Designing a minibinder against a BlaI/MecI/CopY family transcriptional regulator

Target sequence: MGADAQERGPKRANGVRESQLLDLLQRAGAALTPGEVTERLDGELTYSSVVTILTRMHTKGLLTRTARGRAYAYAPVTDDAGFAARRMRTVLESRPDREAVLARFADGLSGADADLLRQLLDPEQDSARPLGPGRESDRPSDG

Starting design: SNDDKEFKALIASLEMAIADAEENPDDEEAFEVLEEALFEVEEFVMEHDISDDFLEELEEVMDRAWTLLKAYKKRQEEKEEEEEQQ

Co-folded model of the target and the binder:
């Protein structure tokens, strides 16, 4: 709060605003046009800023959109894993040092998660891996 | 550039539609033209990188158009409600 006394406005700093809009769209439970998003923000962002931000989010794969008359209605891709993945991508794309961020992210993964990610990125992921995330043997009750 | 020329034409069309709607606040045709012009600008924004030199002008014009359309649509809804309550 005190560290950044005020937001920089809606020019080109869009990472925080993308999270706000994603949250708003999820709470709405229906696709919204930029006008409807703008109204729900009650003056916090201008219409033009909302259009620009929604467009960027759609290009990133965070939203779907459908023509509705003379407007586009936007909705998030709604599944739990997809939602989490979109937030991770948003953070990654807000950074100019993507390679370093990815290296740190991978470095912090558990051994099981690292193995899973390696398999998913392998060209042979088509071999259908039914193994779930429950491969780890770290028991919470272990002292 | 071709994008600059298209941008200028779209902004000019939107500005004309705004002026017409401001002068004719109950004219359905004026607001249909305004809605179409705003939609064309919105599509342009979706497909192009706008130079910083034009960005503030674009934003201001889009925001004025939106305000007029919102007010008009509210008046239209109120008229329909009056007719239904008849």
């Amino acid at each position: 709060m005190g560290a950044d006394a005020q937001e920089r406005g809606p020019k080109r700093a869009n990472g925080v605003r993308e999270s706000q809009l994603l949250d708003l769209l999820q709470r709405a439970g229906a696709a919204l046009t930029p006008g409807e998003v703008t109204e729900r923000l009650d003056g916090e962002l201008t219409y033009s800023s909302v259009v620009t931000i929604l467009t960027r989010m759609h290009t990133k794969g965070l939203l779907t959109r459908t023509a509705r008359g003379r407007a586009y209605a936007y909705a998030p891709v709604t599944d739990d894993a997809g939602f989490a993945a979109r937030r991770m991508r948003t953070v990654l794309e807000s950074r100019p040092d993507r390679e370093a961020v990815l290296a740190r992210f991978a470095d912090g993964l558990s051994g099981a998660d690292a193995d899973l990610l390696r398999q998913l990125l392998d060209p042979e992921q088509d071999s259908a891996r039914p193994l779930g995330p429950g491969r780890e043997s770290d028991r919470p009750s272990d002292g | 550039s071709n994008d600059d020329k298209e941008f200028k034409a779209l902004i000019a069309s939107l500005e004309m539609a705004i002026a017409d709607a401001e002068e004719n606040p109950d004219d359905e045709e004026a607001f249909e033209v305004l809605e179409e012009a705003l939609f064309e600008v919105e599509e342009f924004v979706m497909e192009h990188d706008i130079s910083d030199d034009f960005l503030e002008e674009l934003e201001e014009v889009m925001d004025r158009a939106w305000t007029l359309l919102k007010a008009y649509k509210k008046r239209q809804e109120e008229k329909e409600e009056e007719e239904e309550q008849q």

The site on the target spans helical residues P34 to E39 and Y47 to R56, strand residues R65, A71, Y72 and Y74, and loop residues T46 and R70. The 86-residue binder starts with helix 2 running from the target's R70 and Y72 toward V51 and T55, and helix 3 lying over the target's Y47 and S48. All structures here are models, and every effect on binding is predicted from them rather than measured. Each round mutates the parent sequence, meaning the best design so far, and is compared with it.

Round 1 makes W66H in helix 3 and gives a poorer predicted binder. Tryptophan lies across the target's G35, E39 and Y47, whereas histidine reaches only Y47. The smaller, more polar ring probably leaves too much of this patch uncovered.

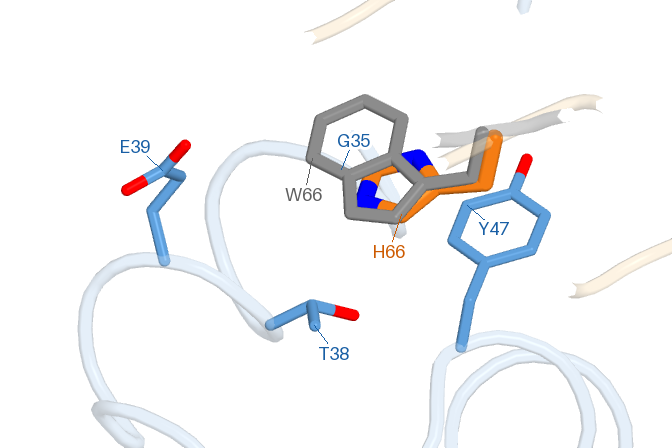
W66H beside target G35, E39 and Y47, with the old side chain gray, the new one orange and target residues blue. These views use one predicted model apiece and draw its polar contacts as dashes; a bond that most other predictions lack is treated as absent in the text.

In round 2, V45I in helix 2 yields a better predicted binder. Valine only grazes the target's T55, and isoleucine, one carbon larger, rests against it, plausibly filling a small gap. Nearby, binder E42 shifts its hydrogen bond from target Y47 to Y74 and meets Y72, while binder E32 reaches target R70. V45I joins the parent sequence.

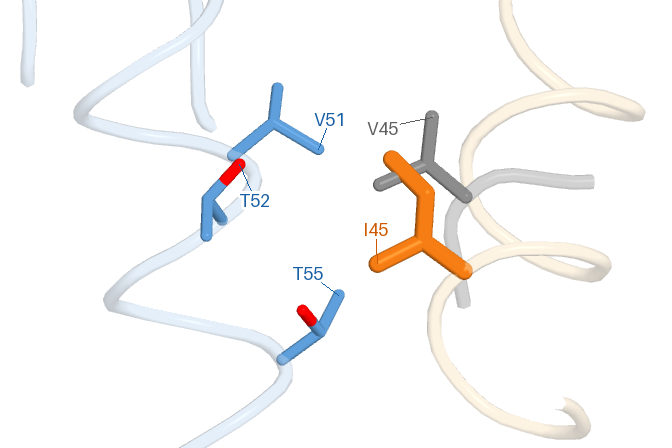
V45I with target V51, T52 and T55.

Round 3 combines E43D in helix 2 with E59I in helix 3, and the result is a poorer predicted binder. The shorter aspartate keeps the hydrogen bond to target Y72 but no longer packs against that residue. Isoleucine touches target S48 as glutamate did, though it offers the hydroxyl no polar partner. Either change could be responsible.

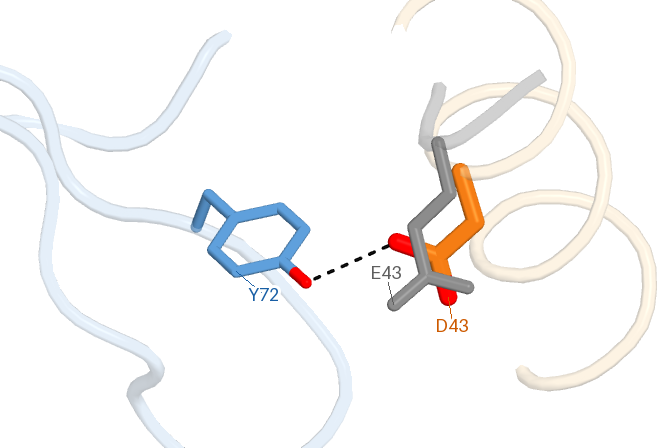
E43D with target Y72.

E42Q/M46L, both in helix 2, makes round 4 a poorer predicted binder. Glutamine stays on the target's V51 but leaves Y72 and Y74, hydrogen bonding to Y47 instead. Leucine keeps methionine's contacts with target T55 and R65 but misses H58 and Y74. The weaker hold on the strand tyrosines may explain the drop.

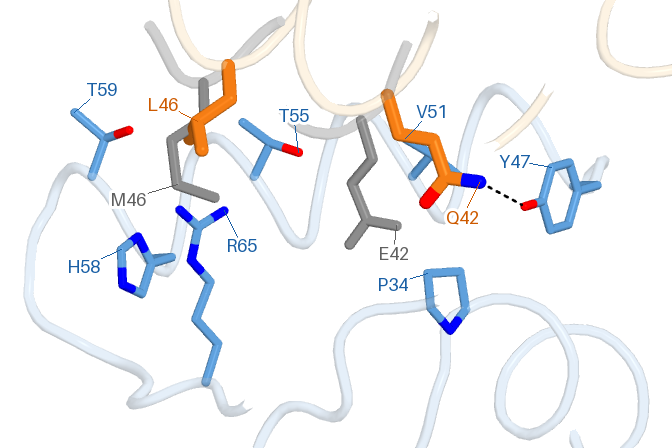
E42Q/M46L with target Y47, V51, T55, H58 and R65.

Round 5 tries F39M/D63V/W66Y across both helices and produces a much poorer predicted binder. The model cannot place it reliably, so only the parent's contacts can be read. There, F39 covers target R70, A71 and Y72, D63 hydrogen bonds to the backbone and side chain of target S48, and W66 spans its broad patch. Valine cannot make those hydrogen bonds, but the three mutations cannot be judged separately.

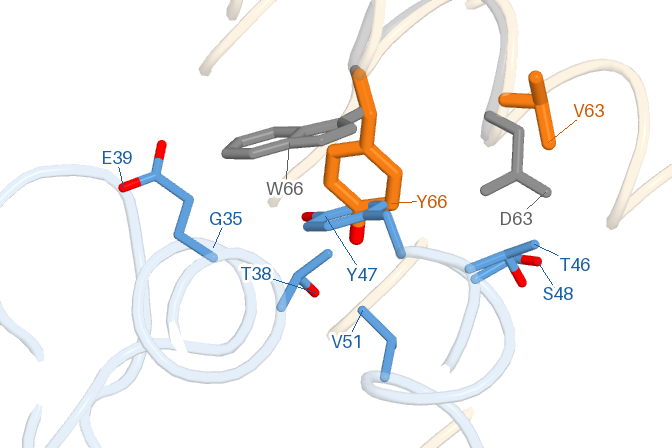
D63V/W66Y overlaid on the parent's pose, near target G35, E39, Y47 and S48.

With E59Y/W66I/K70Y, all in helix 3, round 6 is a far poorer predicted binder. Its position on the target is uncertain. In the parent, E59 touches target S48 and K70 only brushes target E39. Bulky rings at those positions may fit badly, and isoleucine lacks the flat face that W66 lays over target G35, E39 and Y47.

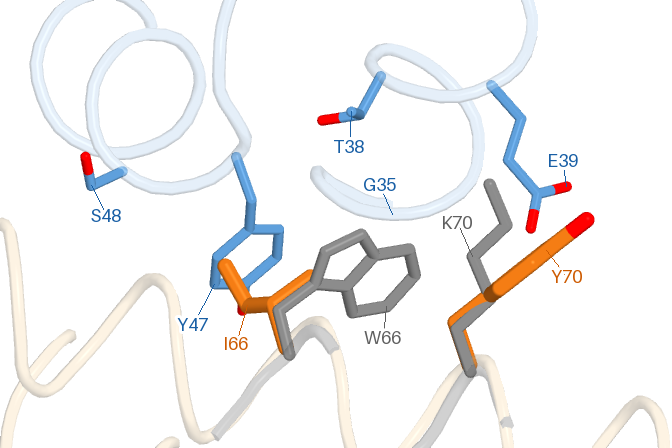
W66I/K70Y overlaid on the parent's pose, near target G35, E39 and Y47.

Round 7 brings E35K/F39K in helix 2 together with M62W in helix 3, for a much poorer predicted binder. No dependable binding mode emerges. Both lysines replace residues that touch the target's R70, where they could be repelled. Tryptophan may also be too large for the space that flexible M62 fills against target Y47, S48 and V51.

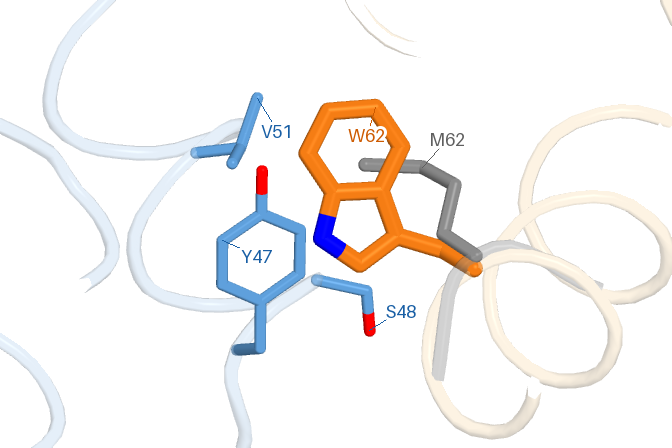
M62W overlaid on the parent's pose, near target Y47, S48 and V51.

A poorer predicted binder comes from A37R/F39I/E42A, all in helix 2, in round 8. Position 37 makes no lasting contact with either side chain. Isoleucine holds the target's R70 and A71 but not Y72, and alanine keeps V51 while losing Y72 and the hydrogen bond to Y74. Binder E43 also loses its hydrogen bond to Y72, and binder E32 and E35 leave R70, so this end of the interface appears to loosen as a whole.

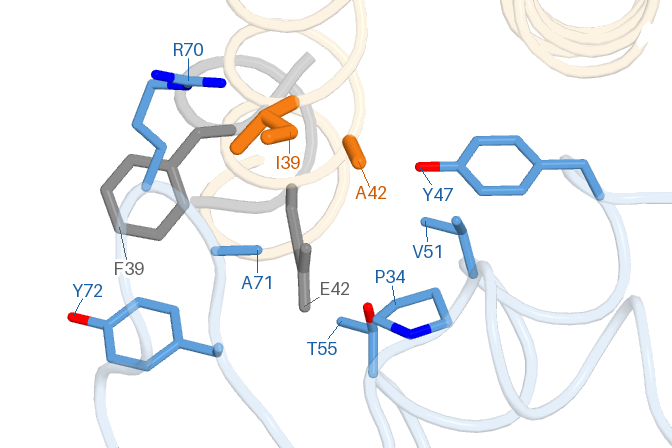
F39I/E42A with target V51, R70, A71 and Y72.

Round 9 pairs E36Y in helix 2 with W66H in helix 3 and is a far poorer predicted binder. Tyrosine lies against the target's R70, which glutamate only skimmed, but histidine again keeps only target Y47. Binder E32 and I45 also lose target R70 and T55, respectively. The added ring evidently does not make up for the missing tryptophan.

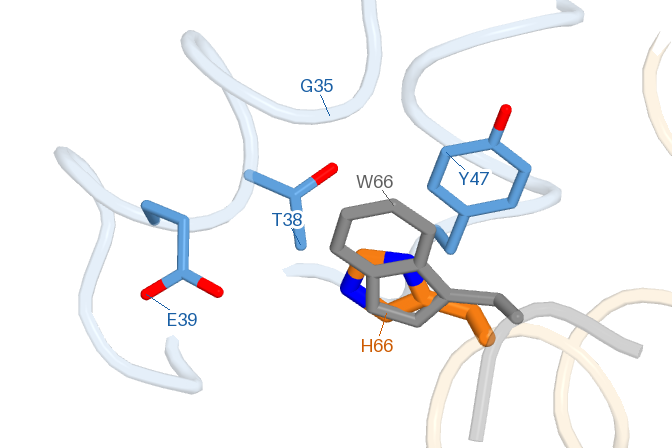
W66H with target G35, T38, E39 and Y47.

In round 10, M46A in helix 2 and E59K in helix 3 make a better predicted binder. Alanine retains only the target's T55, giving up H58, R65 and Y74, and binder I45 slips off T55. Lysine keeps target S48 and adds a hydrogen bond to S49. That bond may help, as may relief from crowding at position 46, but neither mutation is tested alone. Both are carried forward.

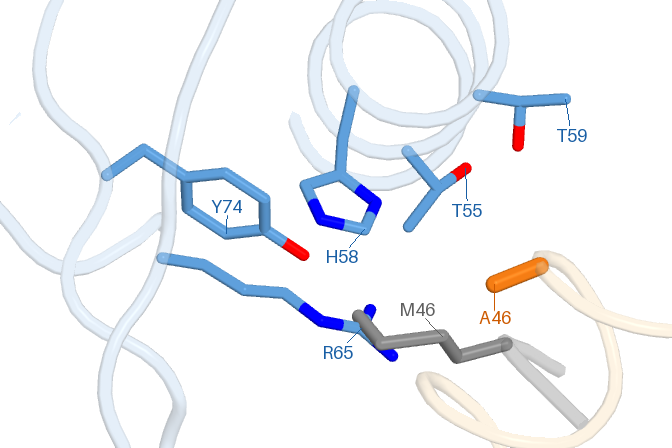
M46A with target T55, H58, R65 and Y74.

Round 11 places E36Y in helix 2 and K59F in helix 3, giving a poorer predicted binder. In this parent E36 forms a salt bridge with the target's R70. Tyrosine hardly reaches the arginine, and binder E32 loses its own bridge to it. Phenylalanine meets target S48 and T52 but cannot hydrogen bond to S49. The new packing seems not to repay the lost polar contacts.

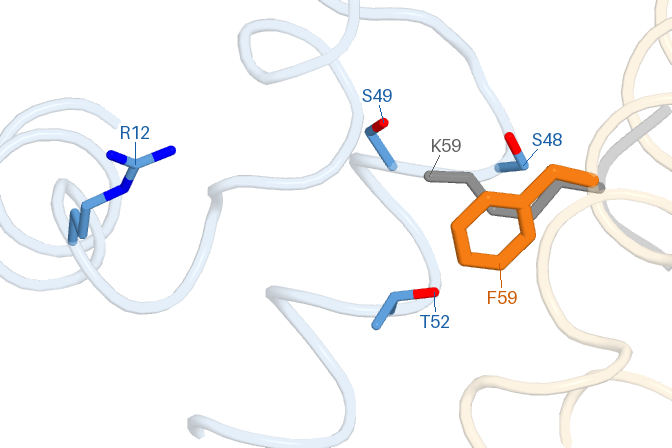
K59F with target S48, S49 and T52.

L38V/A46N in helix 2 with M62F in helix 3 leaves round 12 a much poorer predicted binder. Valine, shorter than leucine, nearly loses the target's Y47. Asparagine adds hydrogen bonds to target H58 and R65, and phenylalanine keeps methionine's partners, target Y47, S48 and V51. However, binder E42, K59 and D63 each lose a contact, suggesting that the new shapes disturb how the helices sit. Extra hydrogen bonds do not guarantee a better fit.

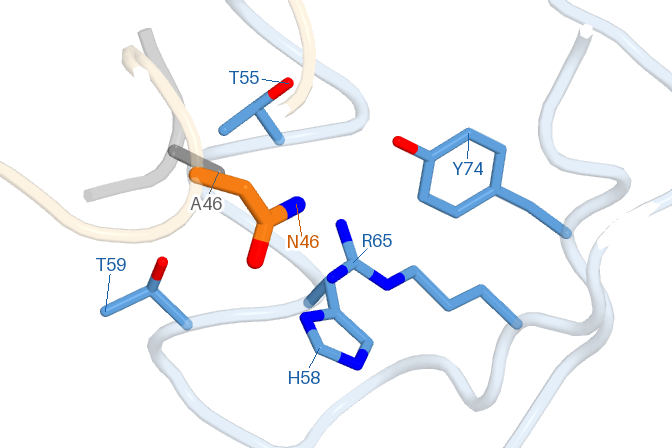
A46N with target T55, H58 and R65.

Round 13, E32K/E43N in helix 2 with F54M in helix 3, is about as good a predicted binder as the parent sequence, which stays in place. Lysine gives up the salt bridge to target R70, and asparagine touches target Y72 without glutamate's hydrogen bond. Position 54 stays off the interface. Those two polar contacts look dispensable in this combination.

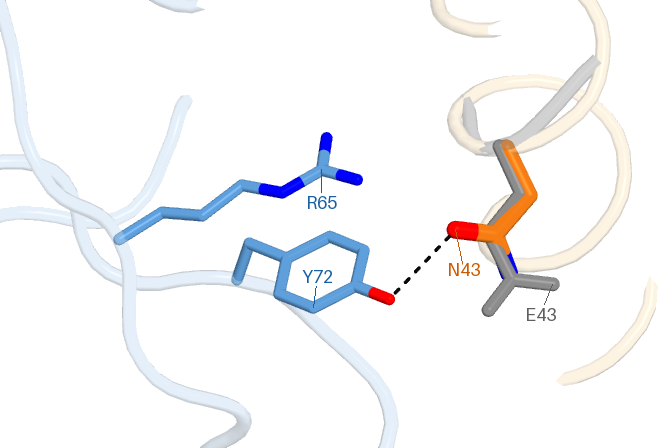
E43N with target R65 and Y72.

Round 14 reverses two charges in helix 2 with E32K/E36K and gives a poorer predicted binder. Both salt bridges to the target's R70 disappear, although K36 still lies against it. Binder E42, E43 and A46 lose contacts too. Since E32K was tolerated in round 13, the likely problem is changing E36 as well, which surrounds the arginine with like charge.

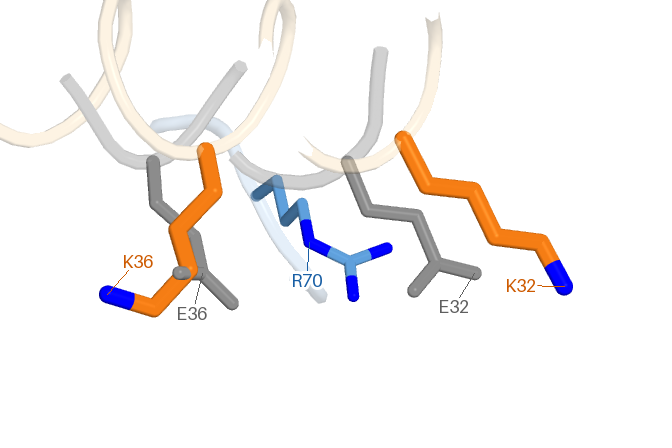
E32K/E36K with target R70.

On its own, E42A in helix 2 makes a poorer predicted binder in round 15. Alanine keeps the target's V51 but loses Y72, Y74 and the hydrogen bond, and binder E32 and E35 leave target R70. New contacts from binder I45, A46 and E47 apparently do not compensate. This points to a need for a long side chain that can accept a hydrogen bond from a tyrosine.

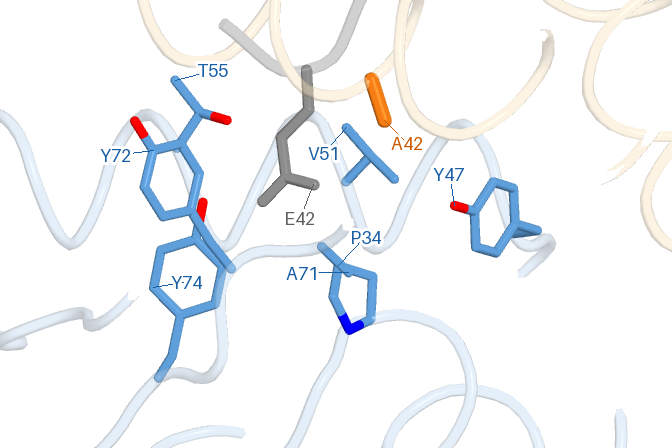
E42A with target V51, Y72 and Y74.

Round 16 combines E32K/F39I/E43N in helix 2, and the variant is a better predicted binder. K32 leaves the target's R70, and I39 keeps R70 and A71 while releasing Y72. N43 rests on Y72 and now hydrogen bonds to the backbone of R70. Binder E42 moves from target Y72 and Y74 to P34 and a hydrogen bond with Y47, and binder I45 gains target V51. Comparison with round 13 suggests that the smaller residue at 39 lets the helix settle differently, although F39I was also part of the poorer round 8. All three enter the parent sequence.

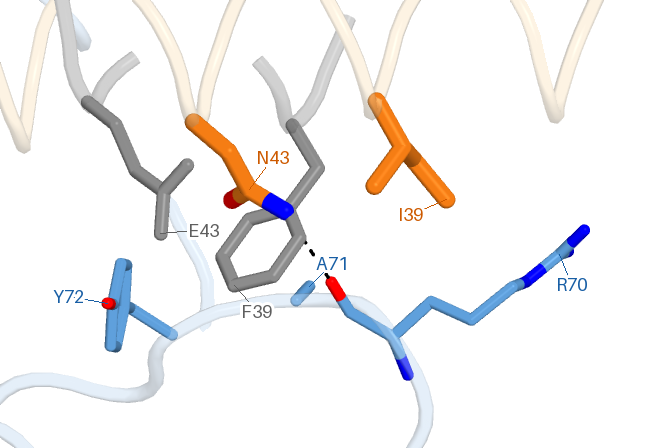
F39I/E43N with target R70, A71 and Y72.

With L38I/N43E in helix 2, round 17 yields a poorer predicted binder. Isoleucine touches the target's Y47 as leucine did. Glutamate loses Y72 and the backbone hydrogen bond to R70, while the salt bridge to R70 passes from binder E36 to E40. Asparagine seems to suit this arrangement better, though L38I may share the cost.

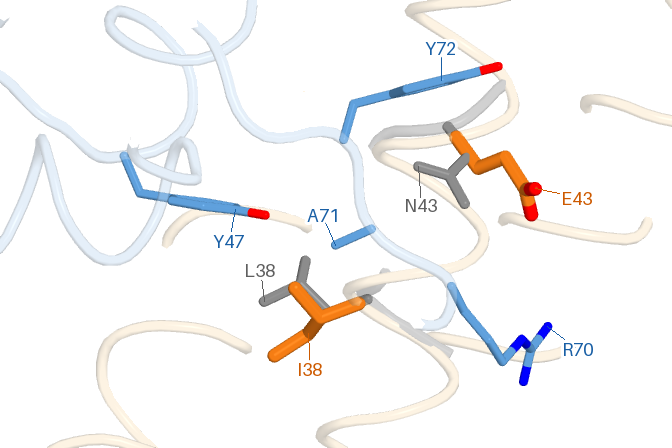
L38I/N43E with target Y47, R70 and Y72.

Round 18 makes D63V/K70Y in helix 3 and is a far poorer predicted binder. It cannot be positioned with confidence. In the parent, D63 hydrogen bonds to the backbone of target Y47 and S48 and to the S48 side chain, a typical way for aspartate to cap the start of a helix. Losing this is the likelier cause, since K70 has only a glancing contact with target E39.

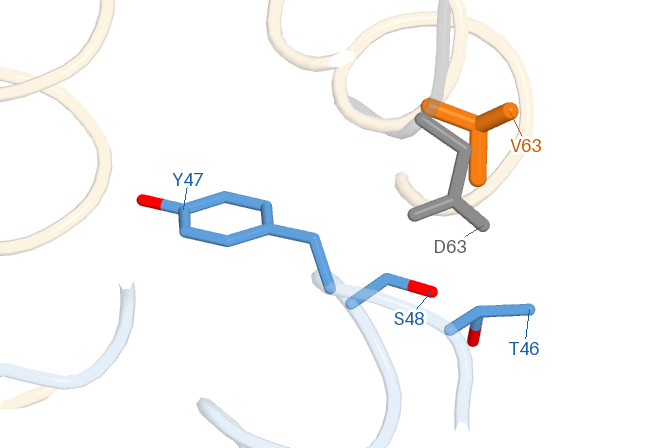
D63V overlaid on the parent's pose, near target T46, Y47 and S48.

In round 19, E42G in helix 2 and D63F in helix 3 give a much poorer predicted binder. The model finds no reliable placement. Glycine removes the side chain that touches target P34, Y47 and V51, and may destabilize the helix. Phenylalanine cannot replace aspartate's hydrogen bonds to target Y47 and S48.

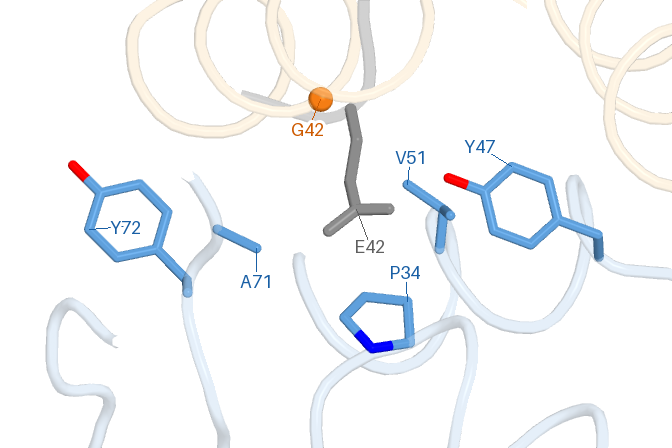
E42G overlaid on the parent's pose, near target P34, Y47 and V51.

The best design overall comes from round 16 and carries E32K/F39I/E43N/V45I/M46A/E59K. It is a far better predicted binder than the starting design, and its interface is modelled with confidence.

Final design: SNDDKEFKALIASLEMAIADAEENPDDEEAFKVLEEALIEVENFIAEHDISDDFLEELKEVMDRAWTLLKAYKKRQEEKEEEEEQQ

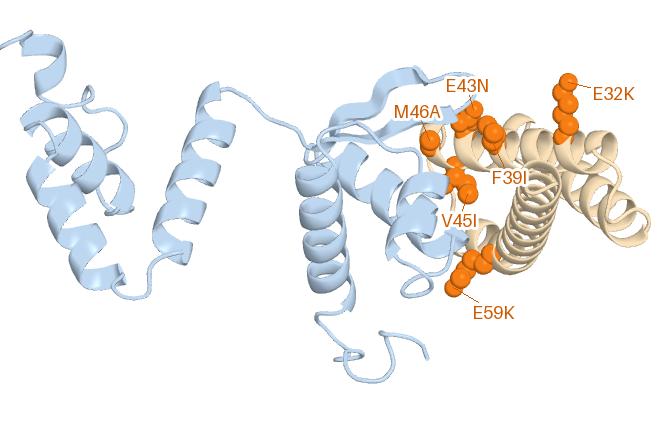
The final complex, with the target pale blue, the binder pale orange and side chains that differ from the start as orange spheres.

The predictions favor a binder that surrounds the target's Y47 and S48. That means an aspartate at binder position 63 for hydrogen bonds, a broad tryptophan at 66 over target G35, T38, E39 and Y47, and leucine at 38 and methionine at 62 for packing. Position 42 does best as a glutamate that reaches a target tyrosine, and 45 as an isoleucine against target V51 and T55. Near target R70, the predictions favor an acid at 36 and the combination of isoleucine at 39 with asparagine at 43, while 32 need not be acidic. Alanine at 46 and lysine at 59 are supported as a pair.

The predictions argue against shrinking binder positions 66 or 42 and against lysines at both 32 and 36. They also disfavor hydrophobic residues at 63 or 59 and aromatic rings at 36, 62 or 70, though those changes appear only alongside other mutations.